The target is an XRE family transcriptional regulator from Bacillota, shown here as a stretch that may be one domain of the protein. Regulators of this family typically bind DNA through a helix-turn-helix fold.

Target sequence: MKNNQMEIKLKEIMDKQGMTIDELKRNVQIDPVLLDGMYNEGLFDDTKVGVQTISELMIALNISKINELVPKVK

The site is a mostly greasy patch with charged and polar edges. V51, S55, E56 and I59 lie on helices, as does I66 further along. Around them sit M6 on a strand and Q29, D46, S64, K65 and V73 in loops.

The binder is a nanobody, a single antibody domain that reaches its target mainly through three loops, CDR1, CDR2 and CDR3. Residues are numbered sequentially along each chain, not by an antibody scheme.

Starting binder sequence: QVQLVESGGGLVQAGGSLRLSCAASGFTFSSYYLWWYRQAPGKEREWVAAISASGSRTWYADSVKGRFTISRDNAKNTVYLQMNSLKPEDTAVYYCNVQIEVEPLDFKEYWGQGTQVTVSA

Structure prediction before any mutation:
């Protein structure tokens, strides 16, 4: 297992908003396999997911603070 | 040092137009998404619009869709907000914002000082 895994609160935020994974997939240009993994496992590989992907998720989830989505970011 | 400087605000009658600018320096502007926010007195800050790093994708709050247009010029390190069909409820201080990864997993949030937009009835 690589130590590149980062926590992401994608499912928790989506659940609070009543957003489904299918709705998210329609609203972002992110690999749906990558989205499924982040949603189901609450983790992402930080060598494959960067600031542009995180920024697009923040927009889709209407959040203004990155540490709400990625709690280990300062 | 990272700096964002908004300009273009002013007093305008309802139905009028303004174009806001945000001049950026101190980071690789073309690598980052940019946001516009606004804050009216006594209210919480509200997201208005966002634009992708290349400028190819844009997003808008429902309250401004069809009236506001965000754009960017990466050669000039500047993001713009064209505001048309202005309403009194658009009255606010407008801020640009960027989230910059300064180290791996260390993101810094930067804000401009804002520019006042006042829309009279």
């Amino acid at each position: 297992m690589k130590n590149n895994q980062m926590e992401i609160k994608l499912k928790e935020i989506m659940d609070k908003q009543g957003m489904t994974i299918d709705e998210l997939k329609r609203n972002v240009q992110i690999d749906p396999v990558l989205l499924d993994g982040m949603y189901n496992e609450g983790l992402f590989d930080d060598t494959k997911v960067g600031v542009q992907t995180i920024s697009e998720l923040m927009i889709a989830l209407n959040i203004s603070k990155i540490n709400e989505l990625v709690p280990k970011v300062k | 040092q990272v700096q964002l400087v908004e300009s273009g605000g002013g007093l305008v009658q309802a139905g009028g137009s303004l174009r806001l600018s945000c001049a950026a320096s101190g980071f690789t502007f073309s690598s980052y998404y940019l946001w516009w926010y606004r804050q009216a007195p006594g209210k919480e800050r509200e997201w208005v619009a966002a634009i992708s790093a290349s400028g190819s994708r844009t997003w808008y709050a429902d309250s401004v869709k069809g009236r506001f247009t965000i754009s960017r010029d990466n050669a000039k390190n500047t993001v713009y907000l064209q505001m048309n069909s202005l309403k009194p409820e658009d009255t606010a201080v407008y801020y640009c914002n960027v989230q910059i990864e300064v180290e791996p997993l260390d993101f810094k949030e930067y804000w401009g000082q804002g520019t006042q937009v006042t829309v009279s009835a």

In the starting model, the binder's Y32, Y33 and W35 (CDR1) and W59 (CDR2) cover the helices, R57 (CDR2) pairs with E56, and F107 (CDR3) rests on V51, I66 and V73. Everything here, structures and binding outcomes alike, is computed by a structure prediction model; nothing has been measured. Each candidate below changes the running best, meaning the best design so far.

What happens if Q99, in CDR3, becomes a shorter polar residue through Q99S?

Result: Q99S is predicted to bind worse, so the running best stays as it is. Q99's side chain had hydrogen-bonded to the backbone of the target's S64. With S99 the model settles on no reliable placement, so no new contacts can be read. Serine's smaller size may leave this spot underfilled.

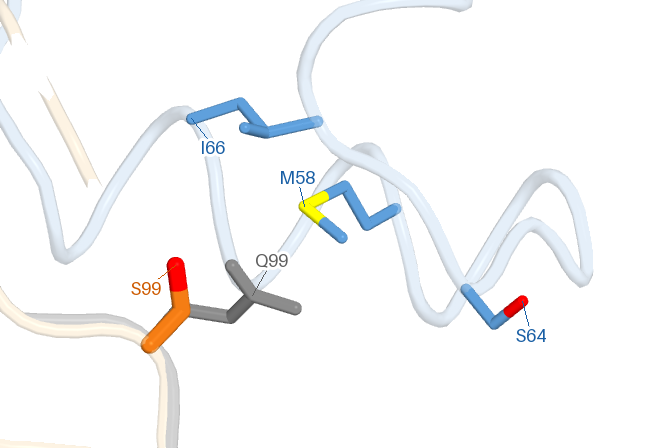
Q99S, with the old side chain in gray, the new one in orange and target residues M58, S64 and I66 in blue; the variant is laid onto the earlier design's pose. Here and below, any dashes link polar atoms that lie close in one sampled model; the text goes by what most predictions agree on, which may be fewer bonds.

Does the CDR2 position 57 need its positive charge? R57Q swaps arginine for a neutral residue.

Result: R57Q is predicted to be strongly deleterious and is not carried forward. R57 had lain against the target's Q29 and formed a salt bridge with E56. Glutamine has no charge to offer E56, which probably matters here, though the model gives no trustworthy pose for the variant.

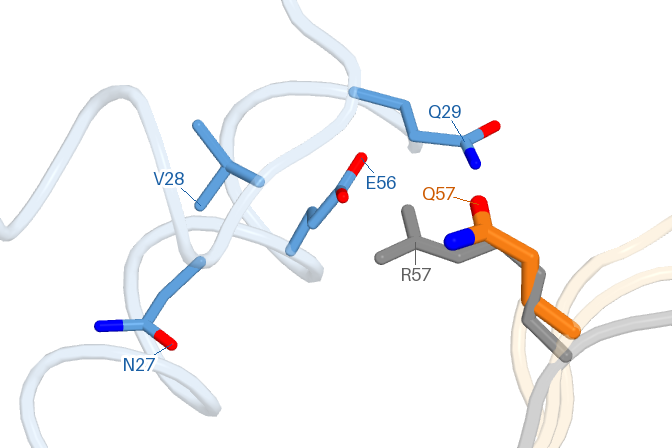
R57Q beside target residues N27, V28, Q29 and E56.

What does S52N/L105G do, with one mutation in CDR2 and one in CDR3?

Result: the pair comes out ahead in the prediction and becomes the running best. Position 52 has no steady target contact before or after. L105 had rested on M6, while G105 only grazes M6 and D46. Elsewhere, E101 now meets G50, S31 gains a backbone hydrogen bond to Q52, and Y37's side chain bonds to the backbone of S64; W59 loses E56 and Q99 loses its bond to S64. The two mutations were not tested apart, so neither can claim the gain.

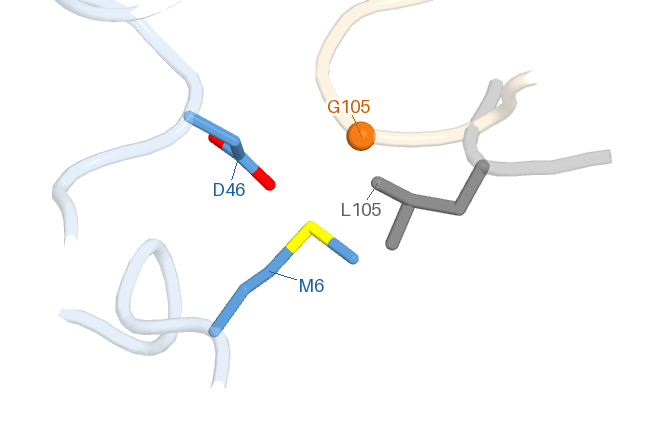
L105G beside target residues M6 and D46.

Can Y33, in CDR1, be replaced by a long, positively charged side chain? The candidate is Y33R.

Result: Y33R is predicted to be deleterious by a wide margin, and the running best stands. Y33 had touched Q52, S55, E56 and I59 and hydrogen-bonded to E56. The variant has no dependable pose. Arginine could in principle attract E56, but it lacks the aromatic ring, a likely part of the loss.

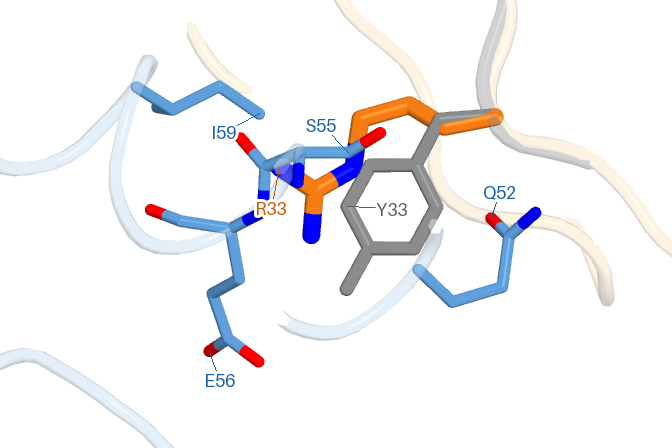
Y33R beside target residues Q52, S55, E56 and I59, laid onto the earlier design's pose.

And a negative charge at the same place? Y33E/P104T also changes a CDR3 proline.

Result: the modelled interaction gets much weaker, and neither mutation is kept. Y33's contacts are those just described, and P104 had rested on D46. No confident complex is modelled, so the contacts cannot divide the blame. Glutamate near the target's E56 would put like charges together, a plausible contributor.

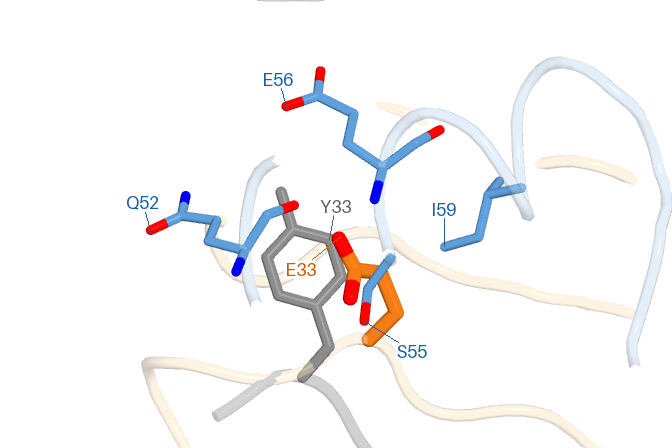
Y33E beside target residues Q52, S55, E56 and I59.

What follows from G105P, which puts proline at a CDR3 position now held by glycine?

Result: a large predicted loss, so G105 stays. The glycine had made only slight contact with M6 and D46, and the variant yields no reliable pose. Proline is bulkier than glycine, and the added size may be unwelcome, but the contacts themselves do not settle it.

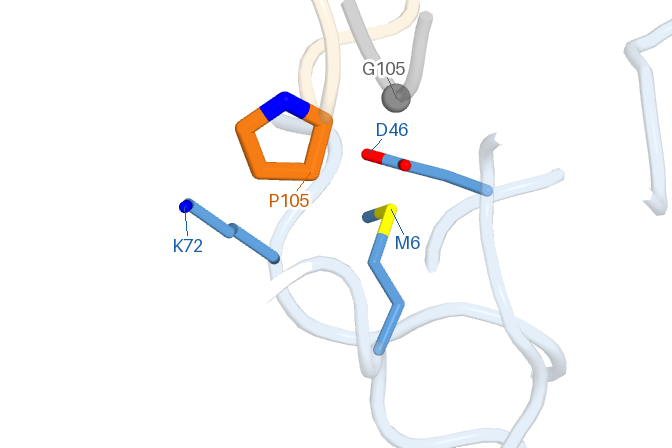
G105P beside target residues M6, D46 and K72.

Would a large aromatic ring serve better next door? P104F tests this in CDR3.

Result: P104F is predicted to bind far worse, and P104 is retained. F104 keeps D46 and adds N4 and T47, while W35 reaches M58 and R57 hydrogen-bonds to Q29. Yet E101 loses G50 and V51, including its bond to the V51 backbone, and ends up near D46, a like charge. The bigger side chain may gain its contacts at E101's expense.

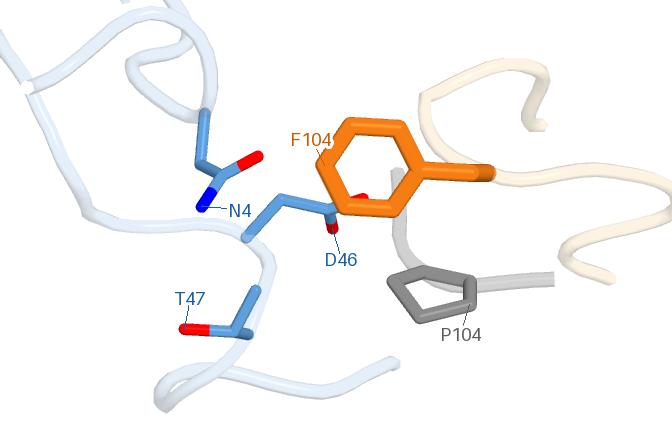
P104F beside target residues N4, D46 and T47.

What does a negative charge do at CDR1 position 31? The candidate is S31D.

Result: S31D is predicted to be beneficial and joins the running best. The contacts do not explain why. The backbone hydrogen bond from position 31 to Q52 is the same before and after, while Y37 loses its bond to S64 and F107 loses F44.

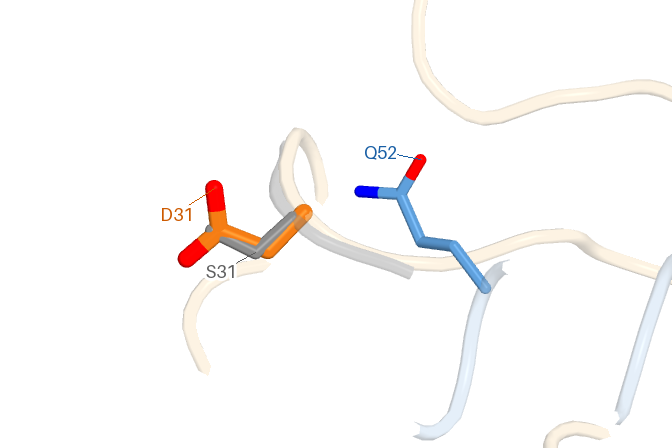
S31D beside target residue Q52.

Does E109, in CDR3, need its charge? E109Q keeps nearly the same size but is neutral.

Result: E109Q is predicted to be heavily deleterious, and the running best is unchanged. E109 had only brushed S64, whereas Q109's side chain hydrogen-bonds to the S64 backbone. The whole pose shifts, however, so this local gain says little about the overall loss.

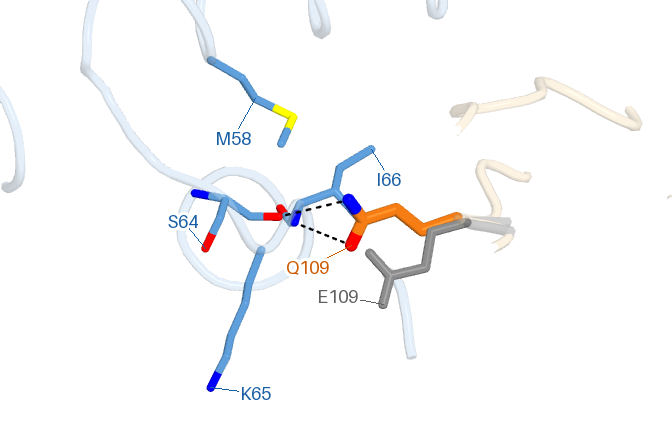
E109Q beside target residues M58, S64, K65 and I66.

How much depends on two larger CDR3 side chains? E101S/F107A trims both.

Result: the modelled interaction becomes far weaker, and both original residues stay. E101 had touched G50 and V51 and bonded to the V51 backbone; F107 had covered V51, I54, I66 and V73. The variant has no confident pose. Losing the aromatic bulk of F107 probably hurts, but the two effects cannot be separated here.

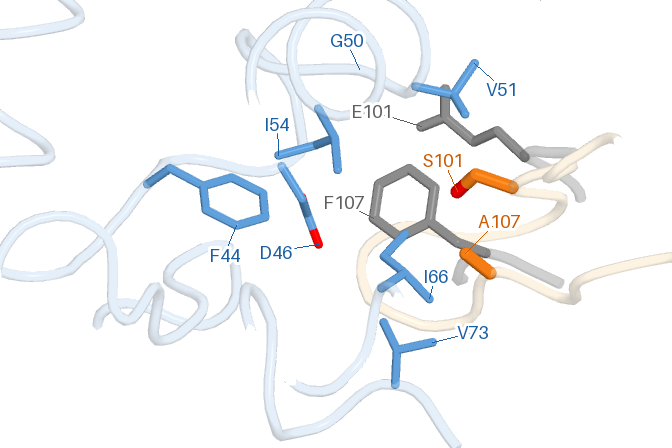
F107A and E101S beside target residues F44, D46, G50, V51, I54, I66 and V73, laid onto the earlier design's pose.

What if E101 alone becomes greasy, as in E101L?

Result: E101L comes out far behind in the prediction, so E101 remains. L101 loses G50, V51 and the backbone hydrogen bond, and merely grazes D46. Y37, E44 and W47 pick up polar contacts with S64, K65 and N62, but Y33 loses I59, P104 loses D46 and F107 loses I66. Leucine cannot replace glutamate's side-chain hydrogen bond, a likely part of the cost.

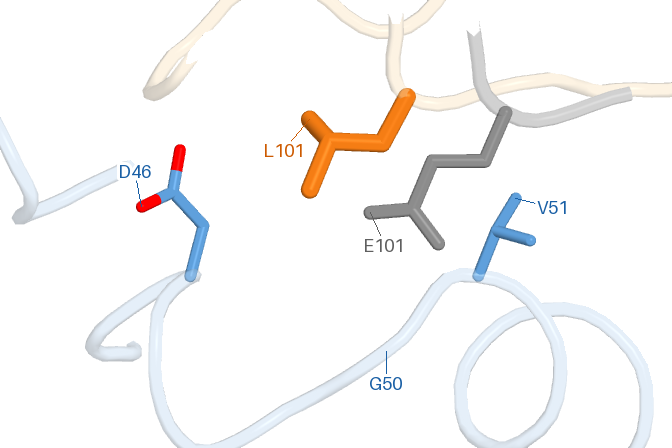
E101L beside target residues D46, G50 and V51.

Can CDR1 take a charge while CDR3 takes a ring? Y32R/G105F tries both.

Result: the pair is predicted to be severely deleterious and is dropped. Y32 had rested on V51, and G105 had lightly touched M6, D46 and V73. No reliable pose emerges. Phenylalanine's size at 105 may be a problem, but Y32R could equally be responsible.

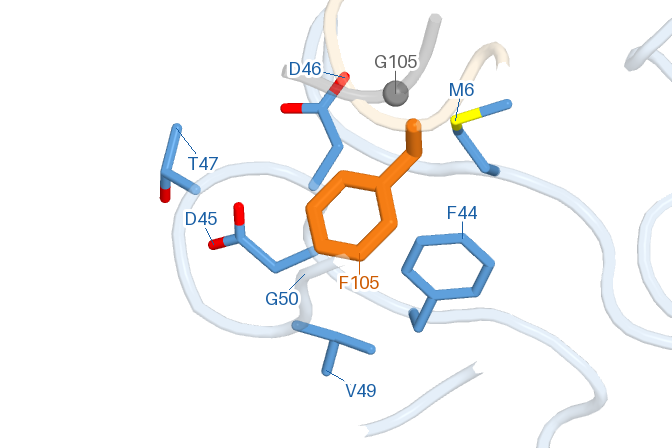
G105F beside target residues M6, F44, D45, D46, T47, V49 and G50, laid onto the earlier design's pose.

What does a greasy side chain do at CDR3 position 99? The mutation is Q99L.

Result: Q99L is predicted to bind better and becomes part of the running best. Q99 had only skimmed V51, S55, M58 and I66; L99 rests firmly on V51 and I66. E109 also gains contact with I66, including a side-chain hydrogen bond to its backbone. A nonpolar residue of similar size plausibly suits these greasy neighbors.

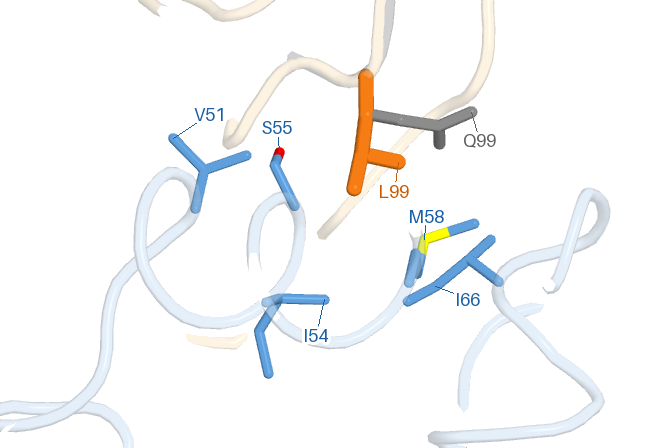
Q99L beside target residues V51, I54, S55, M58 and I66.

Is any greasy side chain enough at position 107 in CDR3? F107V keeps the character but removes the ring.

Result: a large predicted loss, and F107 stays. V107 still meets V51, I66 and V73 but gives up I54, while L99 trades V51 for M58. Valine's smaller, non-aromatic side chain probably covers too little of the patch.

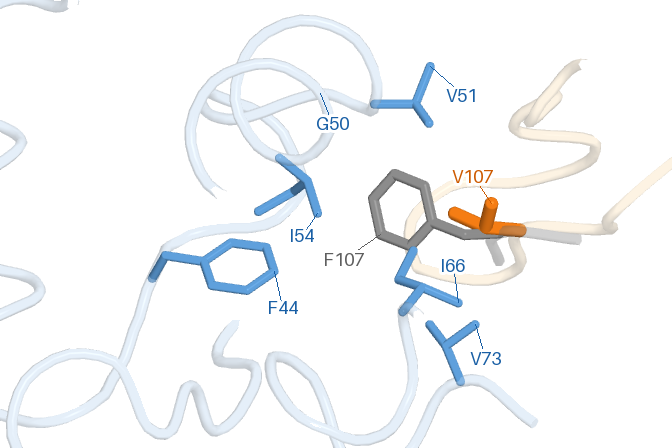
F107V beside target residues F44, G50, V51, I54, I66 and V73.

What does E109Q do now that L99 is its neighbor in the running best?

Result: this time E109Q is predicted to be neutral, and the running best keeps E109. Q109 holds E109's contact and backbone hydrogen bond with I66, adds a bond to the S64 backbone, and F107 regains F44. Both side chains are polar and similar in size, which may be why they are interchangeable in this setting.

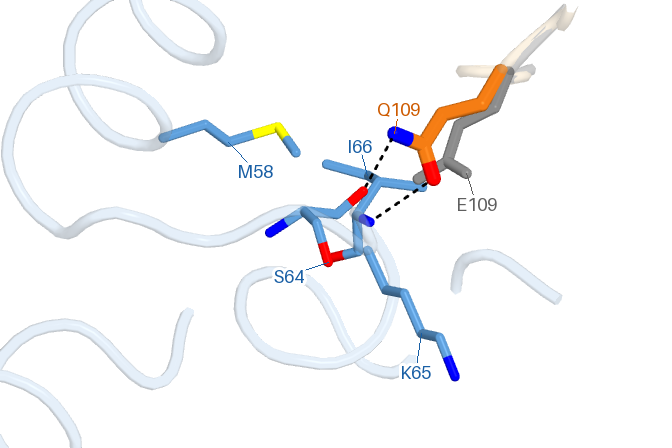
E109Q beside target residues M58, S64, K65 and I66.

Does CDR2 accept proline at position 53, as A53P?

Result: A53P is predicted to bind worse, so A53 is kept. Residue 53 barely meets Q52 either way, and no other contact changes. The contacts leave this loss unexplained.

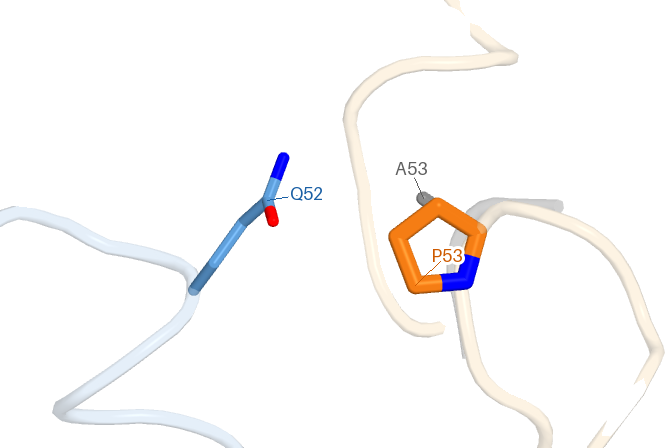
A53P beside target residue Q52.

Could an aromatic ring stand in for arginine at CDR2 position 57? The candidate is R57F.

Result: R57F is predicted to be strongly deleterious, and R57 stays. F57 only grazes Q29, and the salt bridge with E56 is gone. An uncharged ring cannot make that pairing, the likely reason for the loss.

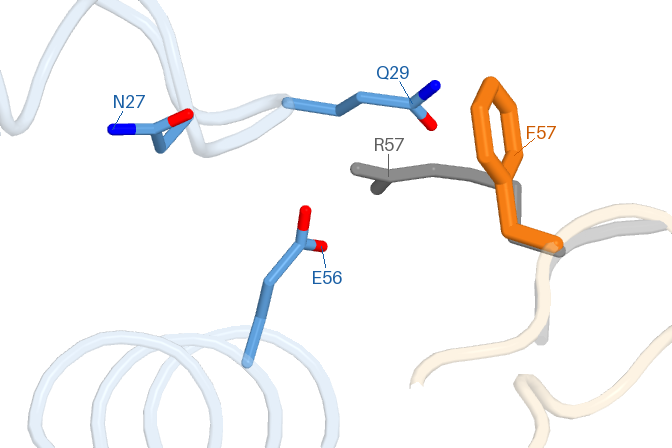
R57F beside target residues N27, Q29 and E56.

And if position 57 keeps its positive charge while CDR1 gains one? The candidate is Y32R/R57K.

Result: the pair comes out far behind in the prediction and is set aside. R32 still rests on V51, but K57 only brushes Q29 and shows no salt bridge with E56. D31 loses its backbone bond to Q52 and E101 its packing on V51, despite new contacts from L99 to I54 and F107 to F44. Lysine's charge alone does not preserve the pairing in this model, though Y32R may share the blame.

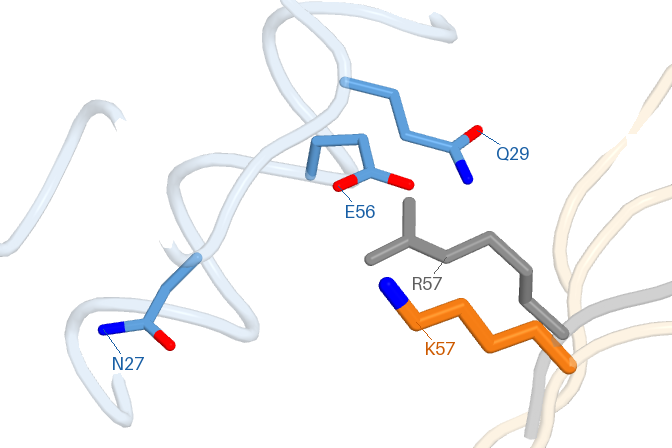
R57K beside target residues N27, Q29 and E56.

The overall best is therefore the start plus S31D, S52N, Q99L and L105G, a large predicted gain over the starting design. The interface is modelled with confidence, but whether it binds in reality is unknown.

Final binder sequence: QVQLVESGGGLVQAGGSLRLSCAASGFTFSDYYLWWYRQAPGKEREWVAAINASGSRTWYADSVKGRFTISRDNAKNTVYLQMNSLKPEDTAVYYCNVLIEVEPGDFKEYWGQGTQVTVSA

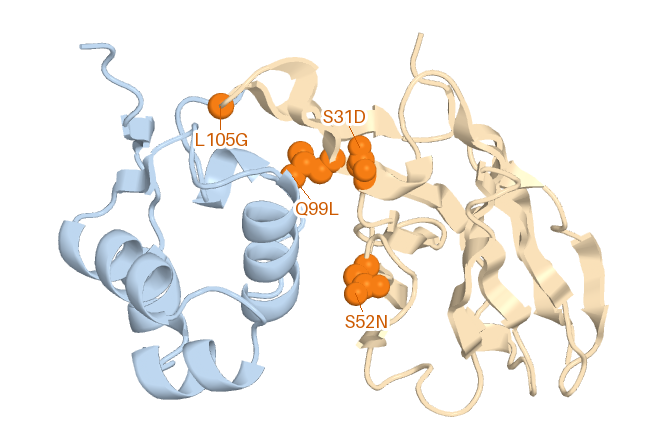
The whole final complex, target in pale blue and binder in pale orange, with the side chains that differ from the start as orange spheres.

What does this target want from a binder? The predictions favor aromatic side chains over the helices: Y33 against Q52, S55, E56 and I59, and F107 across V51, I54, I66 and V73. They favor arginine at 57, facing E56 and Q29; neutral replacements lose heavily, and lysine was tried only alongside Y32R. At 99 they favor leucine against V51 and I66, over both glutamine and serine.

E101 is best kept for its bond to the V51 backbone, and P104 for its fit against D46. Position 109 takes glutamate, with glutamine equivalent only once L99 is present. Aspartate at 31 helps for reasons the contacts do not show. Glycine at 105 arrived together with S52N, so its own share is unproven, but proline there fares badly, as does phenylalanine paired with Y32R.

What to avoid, on these predictions, is charge in place of Y33, shrinking F107, a greasy residue at 101, a bulky ring at 104, and proline at 53 or 105. Y32 is best left alone, although Y32R was never tested by itself.